User: The target is a class I SAM-dependent methyltransferase from Micrococcaceae: MLTAARSRGQELGVEPVTPAVAQLITVLTANARVEAAVEVGTGVGVSSLSILRGMAPDGVLTTIEKDYDHLDAARYAFKDEKLPSRRVRTINGRSQEVLPRLADASYNLVLLDGDPNRVAKESVEALRLLVPGGLLIVNDALDSDRVPAPAVRKPSTIAARKAQRWLRDHEDVFSVTIPSATGVMLAVKKR

The starting design is a 63-residue minibinder: DDDDLKLISISTFKDEDYDETFIIIVFQTSDGKPIVIIIFKKKGTRPQIYIIDNDLSIYRISN

Folding the sequences together gives this model.
């Protein structure tokens, strides 16, 4: 149950996607008929479970988390939900080390919810990983609403602006940013 | 043609902390492809409508 995972997240200081964004993720995952997905930033498993709920029954989520304790909590959530172990592949590691090892054009969905300083570089990798027609979802796309404030120069905000500009202007991408919570960006890789 | 669209689901999600509502409507075309309409409402603003169409284009409806 997502409620229990959220409670464990609160105890560990992890801020998962909001309940509304979690449901959006599930619906979009189901409608894209996702069979293979990558998540950067497992956290305590809330967004992971949201993806898995929408995925095809035999679909596999690869989820990457650098913090071992957070990932251990997520593994507990997956067992608590009685997910077959083959449905989720957990990787304790940094996105810059793991993502380059993943195959080009092999995933229907990529969710970015990890280190905010890396979102621009992760977006470049995400586009490489996606099949044509694949979906990229970026949580906290407006970096706690700092992106619209032009005077803010935090590294995470600079990275978020760069990611938004790059995806918005990319000729092979359709994208929108929904200003829900701290922003969720949806980007589709063109065929 | 709108008459050929099959309604699959309507889902409403409210977030009390952010005072926001999503309404997500899924239609299916006659050839089985989904059209997803996302209606987003934040207190004090007009609803915003986003579409993911059956050719996987994604866009916001202006006005």
């Amino acid at each position: 149950m997502l409620t229990a995972a959220r409670s464990r997240g609160q105890e560990l200081g992890v801020e998962p996607v909001t309940p509304a964004v979690a449901q959006l993720i599930t619906v979009l995952t189901a409608n894209a008929r996702v069979e293979a997905a990558v998540e950067v930033g497992t956290g305590v498993g809330v967004s992971s479970l949201s993806i898995l709920r929408g995925m095809a029954p035999d679909g596999v989520l690869t989820t990457i988390e650098k913090d071992y304790d957070h990932l251990d909590a997520a593994r507990y959530a997956f067992k608590d939900e009685k997910l077959p172990s083959r449905r989720v592949r957990t990787i304790n590691g940094r996105s810059q080390e793991v993502l380059p090892r993943l195959a080009d054009a092999s995933y229907n969905l990529v969710l970015l919810d990890g280190d905010p300083n890396r979102v621009a570089k992760e977006s470049v990798e995400a586009l490489r990983l996606l099949v044509p027609g694949g979906l990229l979802i970026v949580n906290d796309a407006l970096d706690s609403d700092r992106v619209p404030a032009p005077a803010v120069r935090k590294p995470s905000t600079i990275a978020a602006r760069k990611a938004q500009r790059w995806l918005r202007d990319h000729e092979d991408v359709f994208s929108v940013t929904i200003p829900s919570a701290t922003g969720v960006m949806l980007a589709v890789k063109k065929r | 043609d709108d008459d050929d669209l099959k309604l699959i689901s309507i889902s409403t999600f409210k977030d009390e902390d952010y005072d926001e509502t999503f309404i997500i409507i899924v239609f299916q075309t006659s050839d089985g492809k989904p059209i997803v309409i996302i209606i987003f409402k934040k207190k004090g603003t007009r609803p915003q409508i986003y579409i993911i169409d059956n050719d996987l284009s994604i866009y916001r409806i202006s006005n």

Where do they meet?

Expert: The binder's strands cover the target's helical residues Ala20, Gln23, Leu24, Val27 and Asn31, its strand residues Phe174 to Ile178, Leu186 and Val188, and its Pro179 to Ala181 loop. All structures and outcomes here are a model's predictions, plausible but unverified by measurement.

User: Each step alters the current lead, the best binder so far. What does glutamate 20 to tyrosine do?

Expert: It is predicted to bind worse. Glu20, on binder strand 2, hydrogen-bonds to target Ser180 and the Ala181 backbone. Tyrosine yields no reliable pose, perhaps because its ring cannot reproduce that geometry.

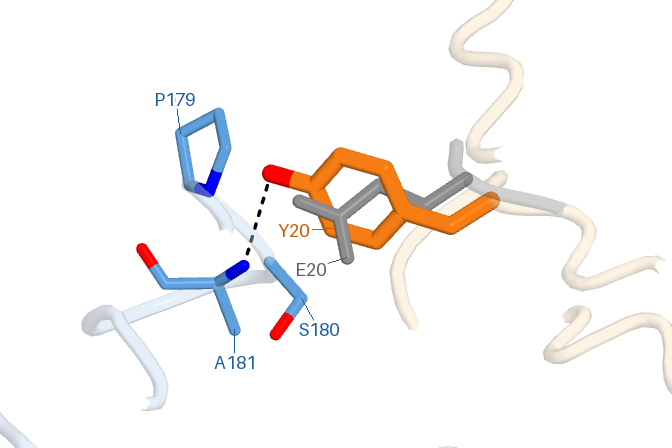
Glutamate 20 (gray) to tyrosine (orange), with target Pro179, Ser180 and Ala181 (blue). These views use one predicted model apiece and draw its polar contacts as dashes; the text counts only contacts that most of the models share.

User: And glutamate 20 to threonine?

Expert: This is also expected to hurt. The binder's placement becomes uncertain; threonine can hydrogen-bond, but may not reach the target loop.

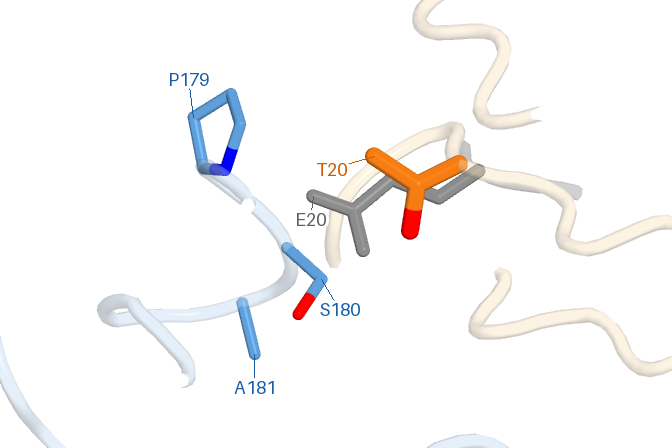
Glutamate 20 to threonine, beside target Ser180 and Ala181.

User: What about glutamate 20 to aspartate, phenylalanine 22 to glutamine and isoleucine 38 to valine?

Expert: Predicted binding is about unchanged, so the current lead stays. Aspartate keeps the bond to target Ala181, while glutamine takes over bonding to Ser180 but loses phenylalanine's packing against Leu24 and Ile178. Valine, on strand 3, only grazes those two target residues. Gains and losses may cancel.

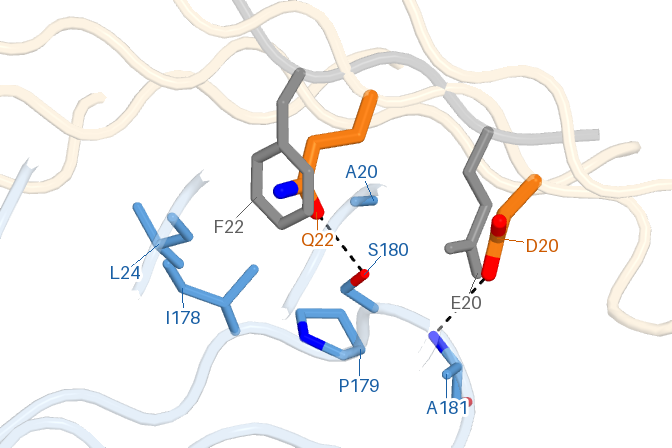
Phenylalanine 22 to glutamine and glutamate 20 to aspartate, near target Ala20, Ser180 and Ala181.

User: Isoleucine 24 to phenylalanine, glutamine 28 to tryptophan and proline 34 to tyrosine?

Expert: The modelled interaction gets much weaker. Originally, isoleucine rests on target Leu24 and Val27, glutamine brushes Arg33, and proline meets Asn31. The aromatics may crowd this surface, but no dependable pose emerges and no single substitution can be blamed.

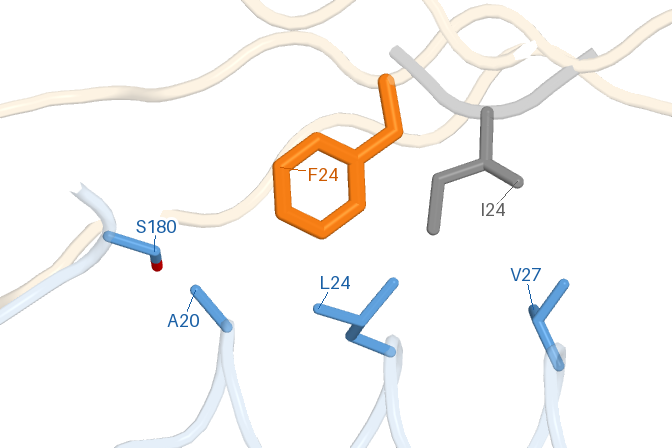
Isoleucine 24 to phenylalanine, near target Leu24 and Val27.

User: Tyrosine 18 to alanine, isoleucine 52 to methionine and isoleucine 58 to leucine?

Expert: Together they are expected to make little difference. Alanine gives up tyrosine's contacts with target Thr18 and Ala181, methionine makes only glancing contacts, and leucine keeps most of isoleucine's packing on the target strands.

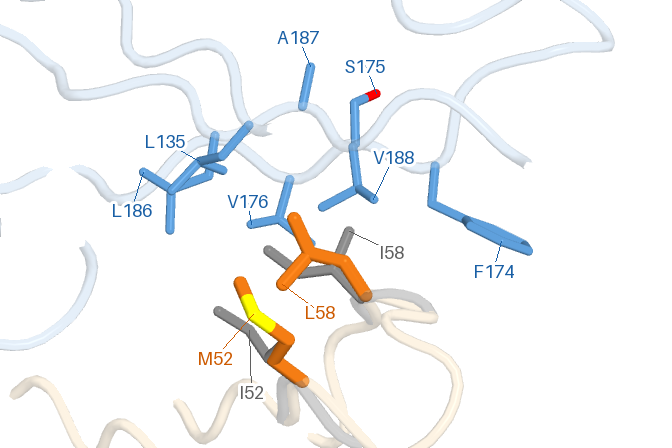
Isoleucine 58 to leucine and isoleucine 52 to methionine, near target Leu135, Val176 and Val188.

User: How does leucine 56 to phenylalanine fare?

Expert: The modelled interaction holds steady. This strand 5 side chain trades target Gly133 for Arg191, apparently an even exchange.

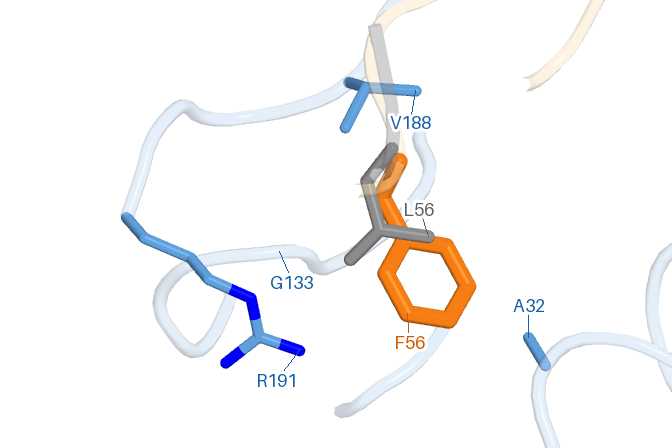
Leucine 56 to phenylalanine, with target Gly133 and Arg191.

User: Lysine 42 to threonine, tyrosine 50 to isoleucine and isoleucine 58 to methionine?

Expert: This step is predicted to destabilize the complex greatly. In the current lead, lysine skims the target loop, tyrosine covers target Val176 and Ile178 from strand 4, and isoleucine fills a hydrophobic patch. Losing the ring may matter, but the new pose is uncertain and the effects cannot be separated.

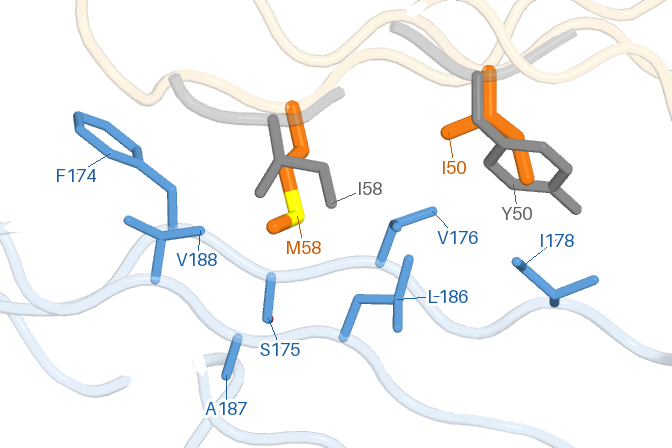
Isoleucine 58 to methionine and tyrosine 50 to isoleucine, near target Val176, Ile178 and Leu186.

User: Isoleucine 24 to glycine?

Expert: That makes a far poorer predicted binder. Glycine removes the side chain lying against target Leu24 and Val27, and no convincing pose remains. It probably leaves a hydrophobic gap and may loosen strand 2.

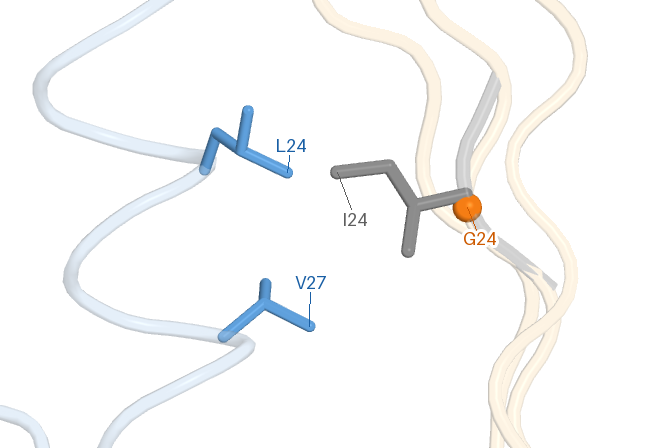
Isoleucine 24 to glycine, opposite target Leu24 and Val27.

User: Isoleucine 58 to serine?

Expert: It is expected to hurt. Isoleucine touches target Phe174, Ser175, Val176, Leu186 and Val188; small, polar serine retains only Val176. A new salt bridge from binder Asp55 to target Arg191 apparently cannot compensate.

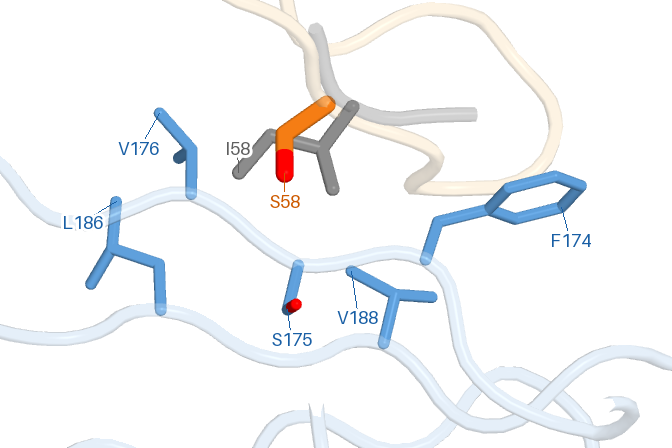
Isoleucine 58 to serine, with target Val176, Leu186 and Val188.

User: And isoleucine 58 to leucine alone?

Expert: Predicted binding stays level, so it is not adopted. Leucine, similarly sized and hydrophobic, covers the same patch and adds target Ala187.

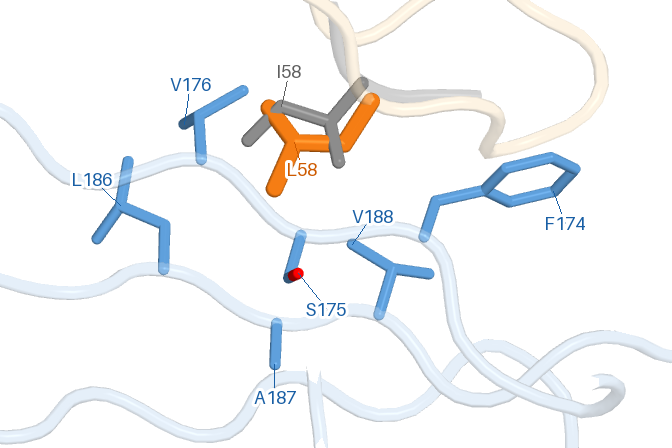
Isoleucine 58 to leucine, near target Val176 and Ala187.

User: Glutamate 20 to valine, glycine 32 to tryptophan and tyrosine 50 to valine?

Expert: The design is predicted to bind far worse. Its pose is unresolved, but valine's side chain cannot make glutamate's hydrogen bonds or match tyrosine's coverage of target Val176 and Ile178. Tryptophan adds bulk where glycine grazes target Arg33. Any of these could contribute.

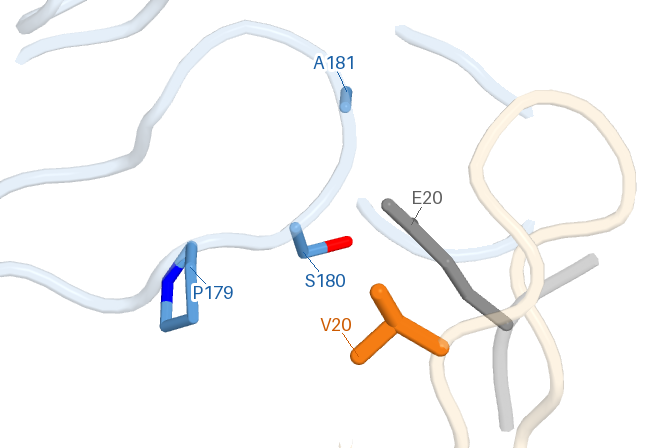
Glutamate 20 to valine, beside target Ser180 and Ala181.

User: Asparagine 54 to glycine?

Expert: No real change in binding is expected. Neither residue makes lasting contact with the target from this binder loop.

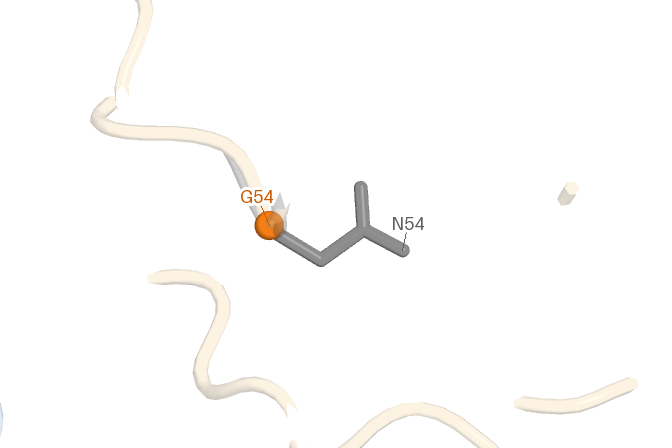
Asparagine 54 to glycine, with no target residue close enough to draw.

User: Phenylalanine 40 to tyrosine?

Expert: The modelled interaction gets weaker. Phenylalanine, on strand 3, nestles against target Ile178, Pro179 and Ser180. Tyrosine gives no trustworthy pose; its hydroxyl may be hard to fit or bury there.

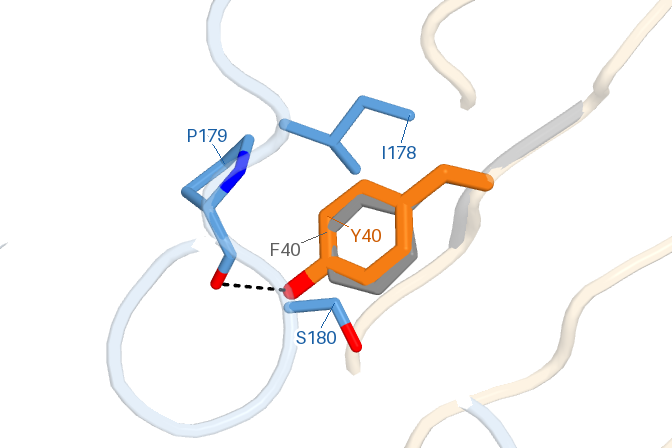
Phenylalanine 40 to tyrosine, with target Ile178, Pro179 and Ser180.

User: Serine 11 to histidine?

Expert: This is expected to help, and it becomes the current lead. Serine, on strand 1, has no persistent target contact, whereas histidine reaches target Val27, plausibly extending the interface along the helix.

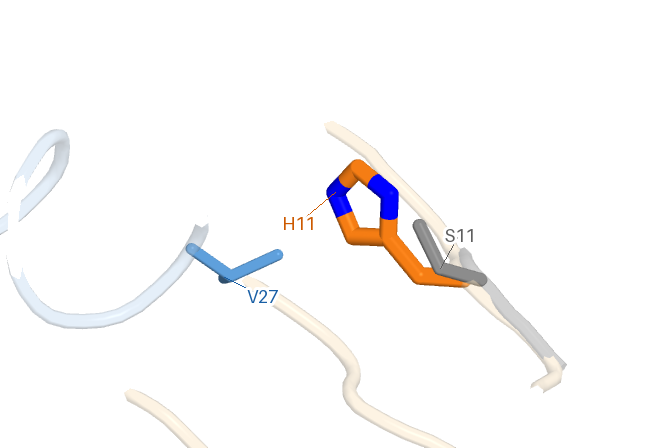
Serine 11 to histidine, beside target Val27.

User: With His11 carried forward, what about valine 26 to tyrosine?

Expert: It is a much poorer predicted binder. Valine lightly touches target Val27 and Asn31. Tyrosine presses on Asn31, while contacts elsewhere with target Val27, Gly133 and Ser175 disappear, suggesting that its bulk shifts the binder.

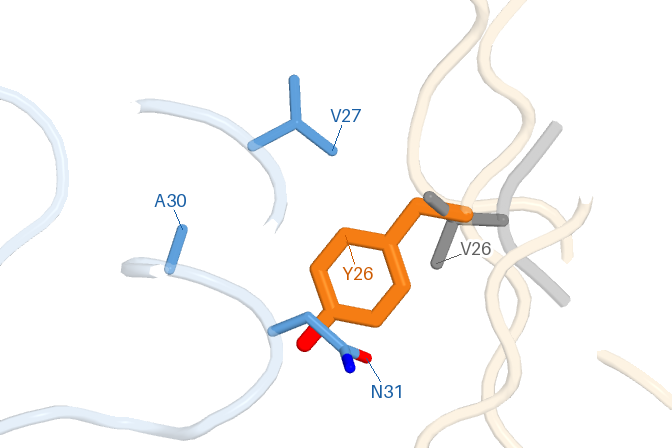
Valine 26 to tyrosine, near target Val27, Ala30 and Asn31.

User: Isoleucine 58 to leucine, now alongside His11?

Expert: Here it is predicted to stabilize the complex, and it joins the current lead. Leucine again keeps the hydrophobic patch and adds target Ala187. The contacts do not explain why the outcome differs this time.

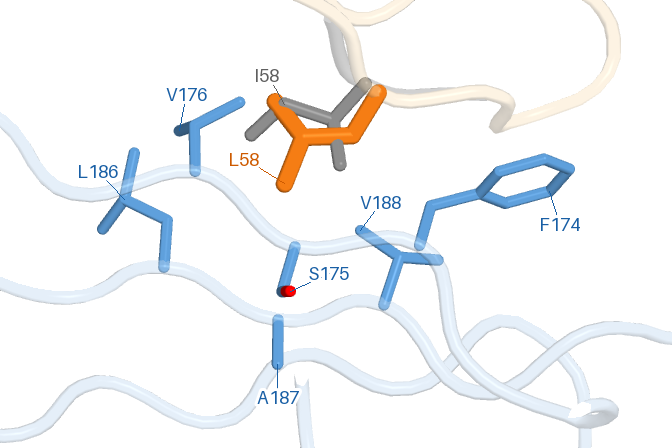
Isoleucine 58 to leucine, with target Leu186, Ala187 and Val188.

User: Phenylalanine 13 to valine, tyrosine 18 to arginine and phenylalanine 22 to leucine?

Expert: The combination is predicted to bind better, and all three are kept. Valine retains target Ala20 and Gln23 and adds Pro19. Arginine keeps target Ala181 but loses Thr18; leucine keeps Ala20 and Leu24 but loses Ile178 and Ser180. Binder His11 now hydrogen-bonds to target Gln23, which binder Ile24 also touches, while binder Glu20 releases target Ser180. Smaller side chains may let the helix settle closer, though no substitution can be credited individually.

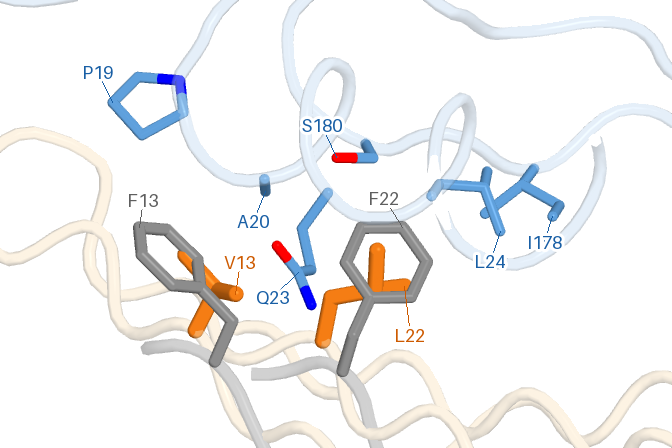
Phenylalanine 22 to leucine and phenylalanine 13 to valine, near target Pro19, Ala20, Gln23 and Leu24.

User: Which design is best overall?

Expert: The one carrying His11, Val13, Arg18, Leu22 and Leu58, predicted to bind far better than the start, with a confidently modelled interface: DDDDLKLISIHTVKDEDRDETLIIIVFQTSDGKPIVIIIFKKKGTRPQIYIIDNDLSLYRISN

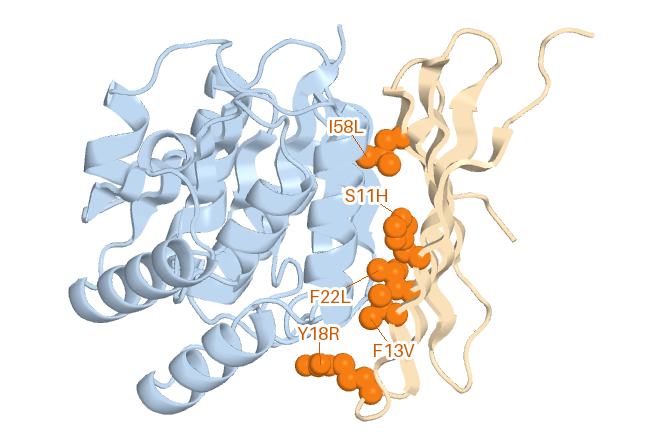
The final complex, with the target pale blue, the binder pale orange and side chains that differ from the start as orange spheres.

User: What does this target want from a binder?

Expert: Against the target's helical face, the predictions favor moderately sized hydrophobic side chains, binder Val13, Leu22 and Ile24, with His11 reaching target Gln23 and Val27. Over the target strands, they favor keeping binder Phe40 and probably Tyr50, supported by Ile38, with a branched hydrophobic residue at 58, preferably leucine when His11 is present. Binder position 20 appears to suit a carboxylate that can hydrogen-bond to the backbone of target Ala181.

The predictions argue against stripping the side chain from binder position 24, placing a small polar residue at 58, putting tyrosine or threonine at 20, adding a hydroxyl at 40, or pushing a bulky ring toward the helix at 26.